# Shaping a minibinder for phosphoglycolate phosphatase

A tyrosine, with its broad ring and polar tip, sits in a loop of phosphoglycolate phosphatase from Verrucomicrobiota. That loop and the nearby helices help form the target site for a 63-residue minibinder. All structures and binding effects here are model predictions, not experimental findings.

Target sequence: MASPRYRHIIWDWNGTLLDDLDLCIEIMNGLLAPRGLAVLDRARHHALFDFPVRDYYRRLGFDTQRDPFERLSVDFIDVYDRRRWECRLHAEAEAMLRAARTAGISQSILSAYRQETLQEIVRHLGLADYFIRMIGLDNIYAHSKVELGRAWLQELGLPRDQVVLVGDTRHDHEVAQALEVDCVLVTWGHHSLEKLQTPGTRVVPNFSALATELGLAVTA

Starting binder: LSRKDRFDVDALPDDITLNEALAKFAAFAAEVNKTDTSDETDEYFWPVTTEIVEFFKEREARQ

The two are predicted to dock like this:
């Protein structure tokens, strides 16, 4: 095998490695149905989900005067925190982590998920040893993915063109641009292909294609 | 890493109601949105909301 194209992979967590889409849909339906609002399936989630999440809640039909975004957020997270243990990685995701490690590529997580809860779920799944750093958020004002990513890249010390960020949303692409690292977006998470695909964006439909983009061995 | 402002659940009164905590969260979110309307401000949703949920769970357990 030739020298790896990248020496480090920054992974987004929710939707990218962790398969939490069906759980998120189920929880949201628990909020929608009692209010008489149309429920989600995967197709409707992909059609409506986008940032800011505040606007997504309006598109779902919540009356934001009766049900402020902050209240709905607390209700959502209360259930998600109790049920996240039901989630698993996407099929083939751990094989990708192993392939990268075998190729000598170091790996980290950069996530909007809360730092402590990220560490708990990664350790619960037995995955902590794949990552030299797991970075979540601890509050909104002090730390963003971009701020934390910049600090991490300075500590890591690799040339930016040897680092790639893998995520499932347009926000992940924006983070990668701000960090001046390469980005590959995956279609199996929260954002639809339509939202991911813009000029200059690298989008892959499965883990085999991701391996090719990262310069990892292609399976027979 | 530098710290600026945050929503500090440890500063919440012991007897605060959920509605009062949500009002403080809404005020915090409104202040953030005045100065930054990017996807970056939307990131507060996970960590702050988790801290609020955990605050009330921990208080319930102490009773």
């Amino acid at each position: 095998m030739a020298s790896p194209r990248y020496r480090h992979i920054i992974w987004d967590w929710n939707g990218t490695l962790l398969d939490d889409l069906d759980l998120c849909i189920e929880i949201m339906n628990g909020l929608l149905a009692p209010r008489g609002l149309a429920v989600l399936d995967r197709a409707r989630h992909h059609a409506l989900f986008d940032f800011p999440v505040r606007d997504y809640y309006r598109r779902l039909g919540f009356d934001t005067q009766r049900d402020p975004f902050e209240r709905l957020s607390v209700d959502f997270i209360d259930v998600y925190d109790r049920r996240r243990w039901e989630c698993r990685l996407h099929a083939e995701a751990e094989a990708m982590l192993r392939a990268a490690r075998t190729a000598g590529i170091s790996q980290s997580i950069l996530s909007a998920y809360r730092q402590e809860t990220l560490q708990e779920i990664v350790r619960h799944l037995g995955l902590a040893d794949y990552f030299i750093r797991m970075i979540g958020l601890d509050n909104i004002y002090a730390h963003s993915k971009v701020e934390l990513g910049r600090a991490w890249l300075q500590e890591l010390g690799l040339p930016r063109d040897q680092v790639v960020l893998v995520g499932d949303t347009r926000h992940d692409h924006e983070v990668a641009q701000a960090l001046e690292v390469d980005c590959v977006l995956v279609t199996w998470g929260h954002h639809s292909l339509e939202k991911l695909q813009t000029p200059g964006t690298r989008v892959v439909p499965n883990f085999s294609a991701l391996a090719t983009e990262l310069g990892l061995a292609v399976t027979a | 890493l530098s710290r600026k402002d945050r929503f500090d659940v440890d500063a919440l009164p012991d007897d605060i109601t959920l509605n009062e905590a949500l009002a403080k969260f809404a005020a915090f979110a409104a202040e953030v949105n005045k100065t930054d309307t990017s996807d970056e401000t939307d990131e507060y949703f996970w960590p702050v909301t988790t801290e609020i949920v955990e605050f009330f769970k921990e208080r319930e357990a102490r009773q």

The tyrosine is target Tyr141, and the binder's opening loop lies against it. Binder helix 1 reaches target Glu70, Arg71 and Val74, while helix 2 runs from target Phe51 and His171 past Leu137 and Arg114 to Asp81. Each round makes one or two swaps in the running best, beginning with this design.

## 1. Thr49 to Leu

Q: If Thr49 to Leu goes into the binder, is the complex more or less stable?

A: More stable, the model predicts, and the swap is kept. On helix 2, threonine touches target Ser73, Val74 and Ile77. Leucine meets target Phe69 instead, while binder Trp46 picks up target Ser73 and Phe76 and loses Tyr113. A longer, nonpolar side chain probably suits this aromatic patch.

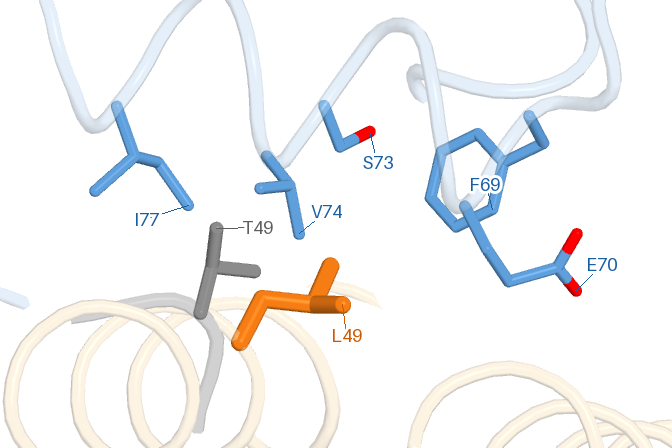
Binder Thr49 (gray) to Leu (orange), with target Phe69, Ser73, Val74 and Ile77 in blue. Dashes in these pictures mark polar contacts in a single prediction; the text counts only contacts that most of the models share.

## 2. Lys57 to Tyr

Q: What does Lys57 to Tyr do to binding?

A: It impairs predicted binding, so lysine stays. Late in helix 2, a salt bridge to target Asp81 gives way to contact with target Arg82. The lost charge pair need not be the cause, as the bulky ring may simply fit poorly.

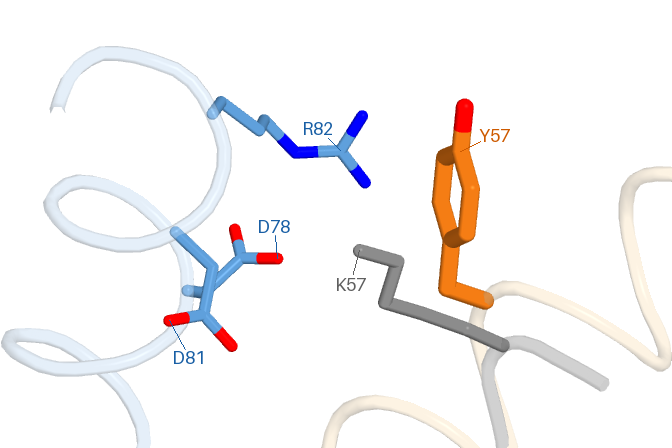
Binder Lys57 to Tyr, with target Asp78, Asp81 and Arg82.

## 3. Pro47 to Asp

Q: True or false: Pro47 to Asp changes binding very little?

A: False; modelled binding deteriorates sharply, and the swap is dropped. Proline, in helix 2, rests against target Leu137. With aspartate, the binder cannot be placed reliably. A likely reason is the cost of pressing a charge against a hydrophobic side chain.

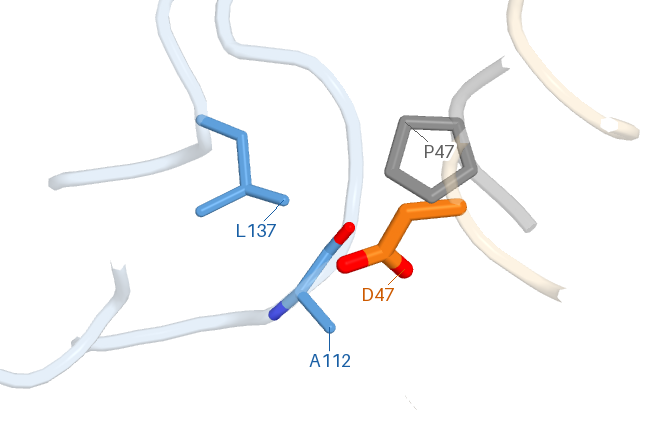
Binder Pro47 to Asp, with target Ala112 and Leu137.

## 4. Ala29 to Leu

Q: How does Ala29 to Leu alter the interaction with the target?

A: The predicted interaction is greatly diminished, so alanine remains. This helix 1 residue has no consistent target contact, and the variant has no dependable binding position. Leucine may be too large here, but the contacts offer no explanation.

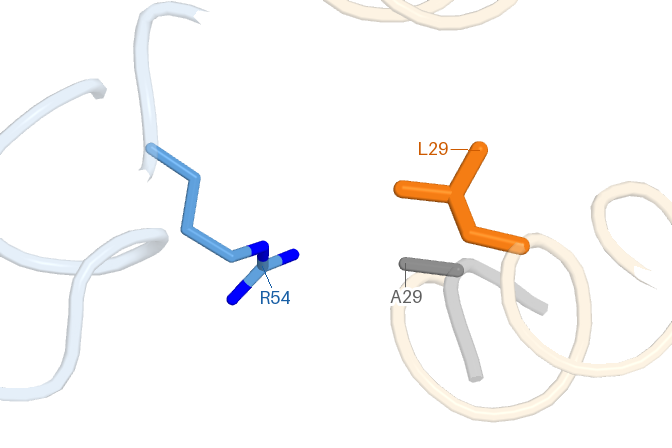
Binder Ala29 to Leu, with target Arg54.

## 5. Leu22 to Arg

Q: I'm thinking of ordering the Leu22 to Arg variant. Does it bind better or worse than the running best?

A: Far worse, by prediction, and it is set aside. From helix 1, leucine leans on target Glu70 and Arg71. Arginine leaves the binder's placement uncertain, perhaps because it spoils that packing and brings a positive charge near target Arg71.

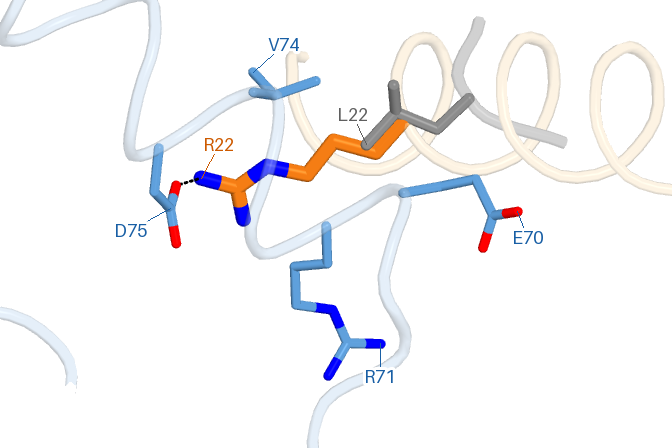
Binder Leu22 to Arg, with target Glu70, Arg71, Val74 and Asp75.

## 6. Arg3 to Glu and Asn19 to Asp

Q: With Arg3 to Glu and Asn19 to Asp together, is the complex more or less stable?

A: It is computed to be more stable, and both swaps carry forward. On helix 1, Asp19 turns a hydrogen bond with target Arg71 into a salt bridge. Binder loop position 3 only grazes the target, at Tyr141 and Glu147 before and Ile140 and Ala142 after. Binder Asp5 also gains a backbone hydrogen bond with target Tyr141. The new charge pair is a plausible contributor, but neither swap is tested alone.

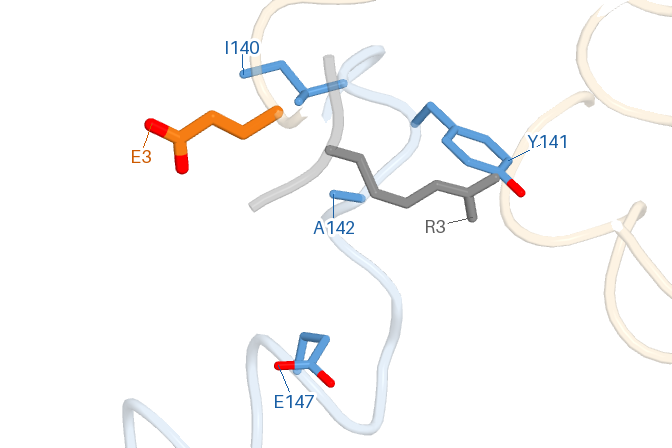
Binder Arg3 to Glu, with target Ile140, Tyr141, Ala142 and Glu147.

## 7. Leu1 to Val

Q: What effect does Leu1 to Val have on binding?

A: It leaves predicted binding about unchanged, and the running best stands. Either side chain at the binder's tip touches target Tyr141, so the smaller one seems sufficient. Binder Asp5 loses its backbone bond to that tyrosine at no evident cost.

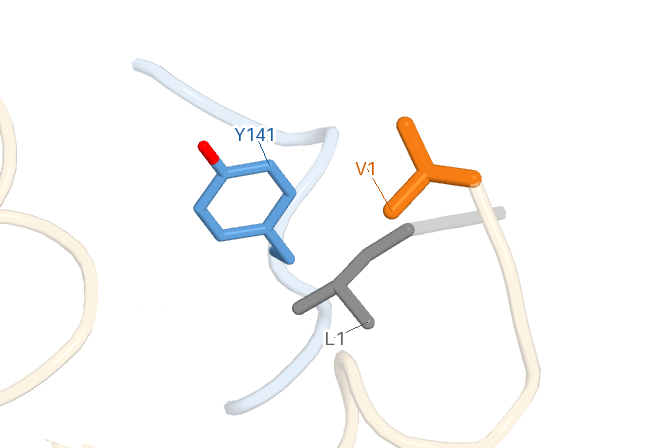
Binder Leu1 to Val, with target Tyr141.

## 8. Lys57 to Thr

Q: True or false: Lys57 to Thr makes little difference to binding?

A: True in the model, so lysine is retained. Threonine gives up the salt bridge with target Asp81 and only brushes Asp78. Other contacts shift too, but the bridge appears dispensable, which points to tyrosine's bulk or shape as the trouble in round 2.

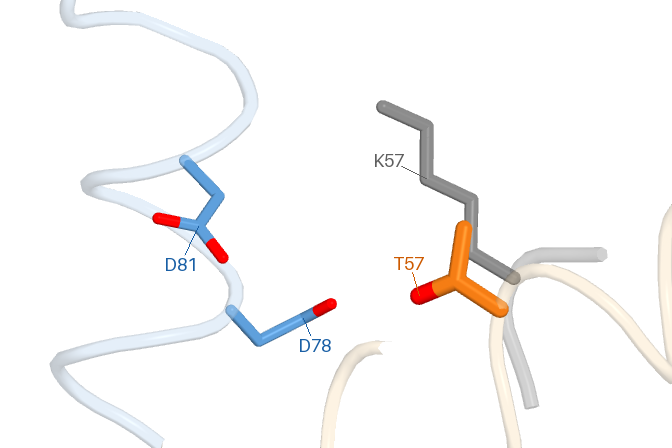
Binder Lys57 to Thr, with target Asp78 and Asp81.

## 9. Phe25 to Ile

Q: How does Phe25 to Ile change the interaction?

A: The computed interaction is diminished, and phenylalanine stays. Its ring extends from helix 1 to lie against target Glu70, which isoleucine scarcely reaches. Binder Leu18 and Leu22 also lose touch with target Val74, suggesting that the shorter, branched side chain loosens this helix's fit.

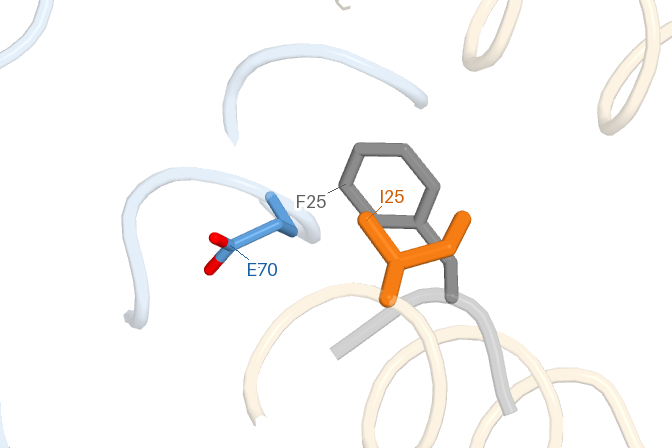
Binder Phe25 to Ile, with target Glu70.

## 10. Glu43 to Asp and Glu54 to Asn

Q: Suppose I order Glu43 to Asp with Glu54 to Asn. Should I expect better or worse binding?

A: Neither; predicted binding is about the same, and these helix 2 swaps are not adopted. The shorter Asp43 keeps a hydrogen bond to the backbone of target Lys145 but loses one to His171. Asn54 removes a negative charge near target Asp81. A loss and a gain may cancel, or both may be minor.

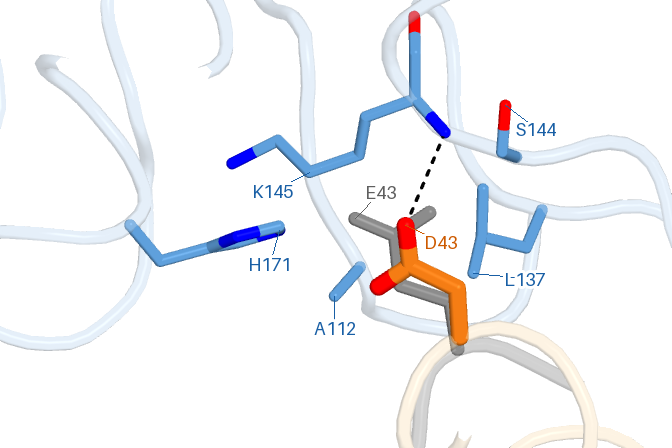
Binder Glu43 to Asp, with target Leu137, Ser144, Lys145 and His171.

## 11. Leu22 to Pro

Q: Would Leu22 to Pro make the complex more or less stable?

A: Much less stable, according to the model, so leucine is kept. In the running best it contacts target Glu70, Arg71 and Val74, whereas proline yields no trustworthy arrangement of the complex. Proline lacks leucine's reach and a backbone amide hydrogen, so it may disturb both the packing and helix 1 itself.

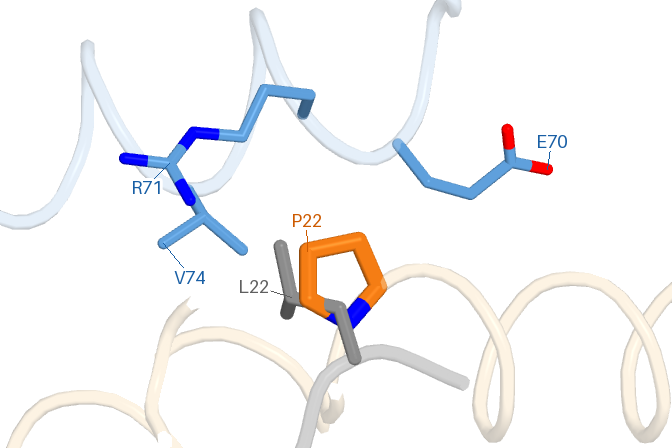
Binder Leu22 to Pro, with target Glu70, Arg71 and Val74.

## 12. Ala26 to Leu

Q: What happens to binding with Ala26 to Leu?

A: Modelled binding is impaired, and the swap is discarded. Alanine on helix 1 just skims target Glu70, while leucine makes fuller contact with it. That gain doesn't explain the decline, though a large greasy group may crowd the charged glutamate.

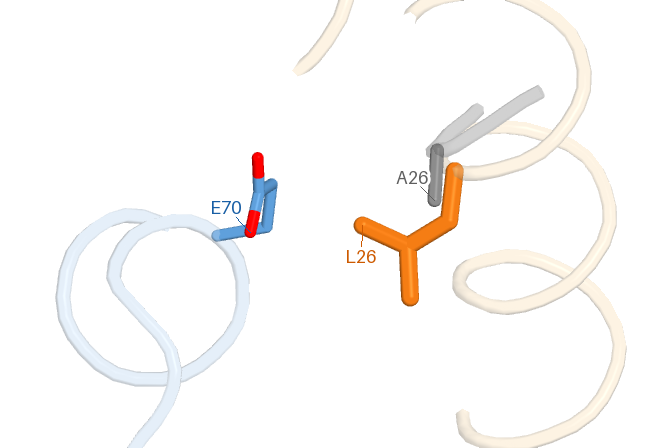
Binder Ala26 to Leu, with target Glu70.

## 13. Ser38 to Asn and Glu60 to Lys

Q: True or false: Ser38 to Asn plus Glu60 to Lys changes binding very little?

A: True, as computed, and neither carries forward. In the loop before helix 2, Asn38 grazes target Pro52, where serine has no regular partner. At the helix's far end, Lys60 loses glutamate's faint contact with target Arg82. Both positions seem peripheral.

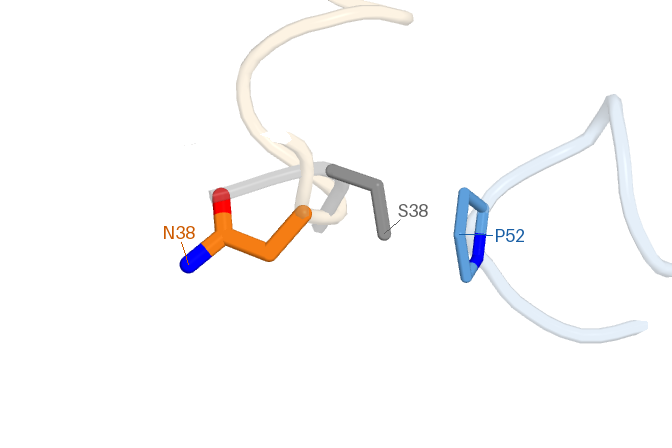
Binder Ser38 to Asn, with target Pro52.

## 14. Asp42 to Glu

Q: How does Asp42 to Glu affect the interaction?

A: It leaves the predicted interaction essentially unaltered, so aspartate remains. From helix 2, both acids touch target Pro52 and Val53 and hydrogen-bond to the latter's backbone. Glutamate adds a bond to the backbone of target Arg54 without clear benefit. Apparently either length serves.

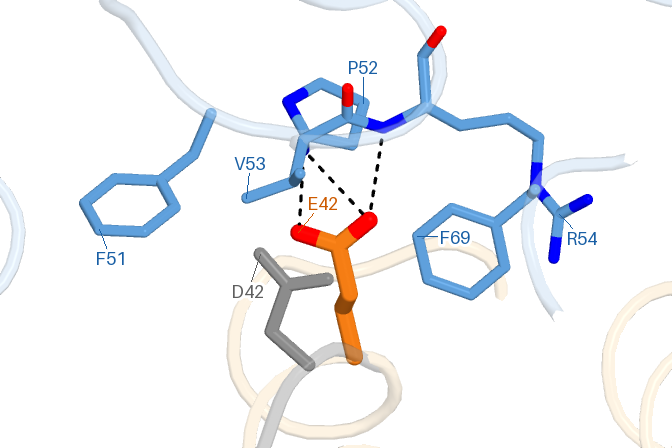
Binder Asp42 to Glu, with target Phe51, Pro52, Val53 and Arg54.

## 15. Phe7 to Arg

Q: If I order Phe7 to Arg, is it likely to bind better or worse than the running best?

A: Much worse; expected binding drops steeply, and phenylalanine stays. This loop residue hydrogen-bonds through its backbone to target Asn139, and the arginine variant finds no convincing position on the target. Arginine could make the same bond, so that contact doesn't explain the result. The ring may help organize the binder itself.

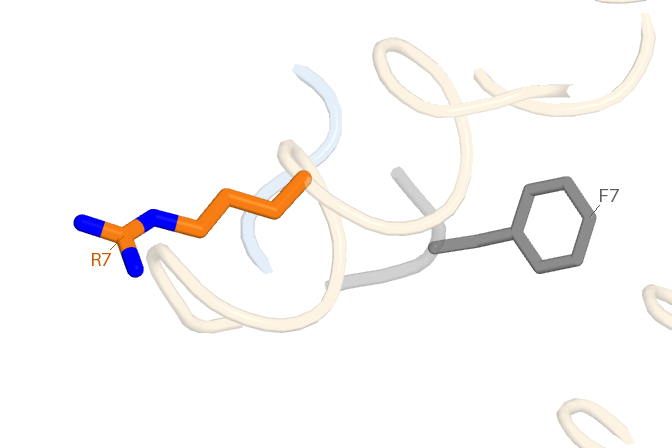
Binder Phe7 to Arg, overlaid on the earlier design's pose, with no target residue near enough to draw.

## 16. Pro47 to Phe

Q: If Pro47 to Phe goes in, does the complex become more or less stable?

A: Far more stable, by prediction, and this becomes the running best. Where proline touches only target Leu137, phenylalanine also reaches Arg114, Asp138 and Ala142. Binder Asp39 gains a salt bridge with target Arg170, while binder Asp5 and Val32 lose contacts with target Tyr141. The ring probably fills space that proline leaves open, offering a nonpolar surface that aspartate lacks. Removing proline may also relax helix 2, but round 3 suggests that alone is not enough.

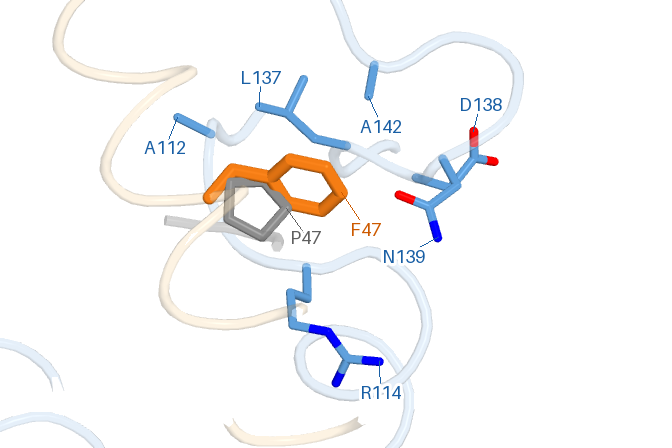
Binder Pro47 to Phe, with target Arg114, Leu137, Asp138 and Ala142.

## 17. Glu40 to His and Asp42 to Arg

Q: What do Glu40 to His and Asp42 to Arg together do to binding?

A: They impair predicted binding and are left out. Early in helix 2, His40 still touches target Ser144 but loses the hydrogen bond to it. Arg42 stays against target Pro52 but loses the bond to the backbone of target Val53. Binder Asp39 also parts from target Arg170. Removing two acids plausibly unsettles this polar network, though neither swap can be singled out.

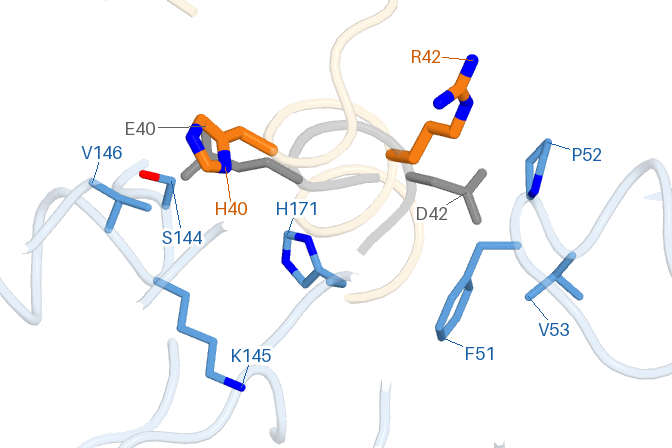
Binder Glu40 to His and Asp42 to Arg, with target Pro52, Val53, Ser144 and His171.

## What this target wants

The best design overall comes from round 16 and combines Arg3 to Glu, Asn19 to Asp, Pro47 to Phe and Thr49 to Leu. It is predicted to bind far better than the start, with a confidently modelled interface.

Final binder: LSEKDRFDVDALPDDITLDEALAKFAAFAAEVNKTDTSDETDEYFWFVLTEIVEFFKEREARQ

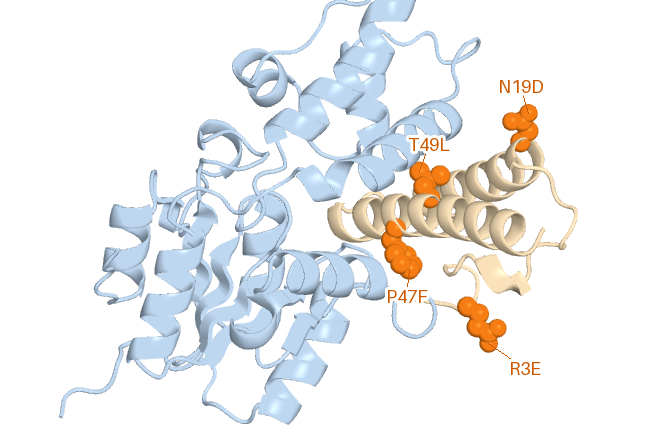
The final complex, with the target pale blue, the binder pale orange and side chains that differ from the start as orange spheres.

The predictions favor an interface carried mainly by binder helix 2. They prefer an aromatic ring at position 47, against target Arg114 and Leu137, and leucine at 49, which ends up beside target Glu70. Binder Trp46 touches target Val53, Ser73, Phe76 and Ile77, though no swap tests it. Early in that helix, the favored design keeps acids at 39, 40, 42 and 43, which meet target Arg170, Ser144, the Val53 backbone and His171, respectively.

On binder helix 1, the model favors Leu22 and Phe25 for packing around target Glu70, with small alanines at 26 and 29. An acid at 19, facing target Arg71, is favored in combination with binder Glu3. The opening loop does best with Phe7 retained, while contacts with target Tyr141 appear expendable.

Binder positions 1, 38 and 60 tolerate the swaps tried, and 57 accepts threonine but fares worse with tyrosine. The predictions argue against isoleucine at 25, leucine at 26 and the pairing of His40 with Arg42. They argue most strongly against aspartate at 47, arginine or proline at 22, leucine at 29 and arginine at 7.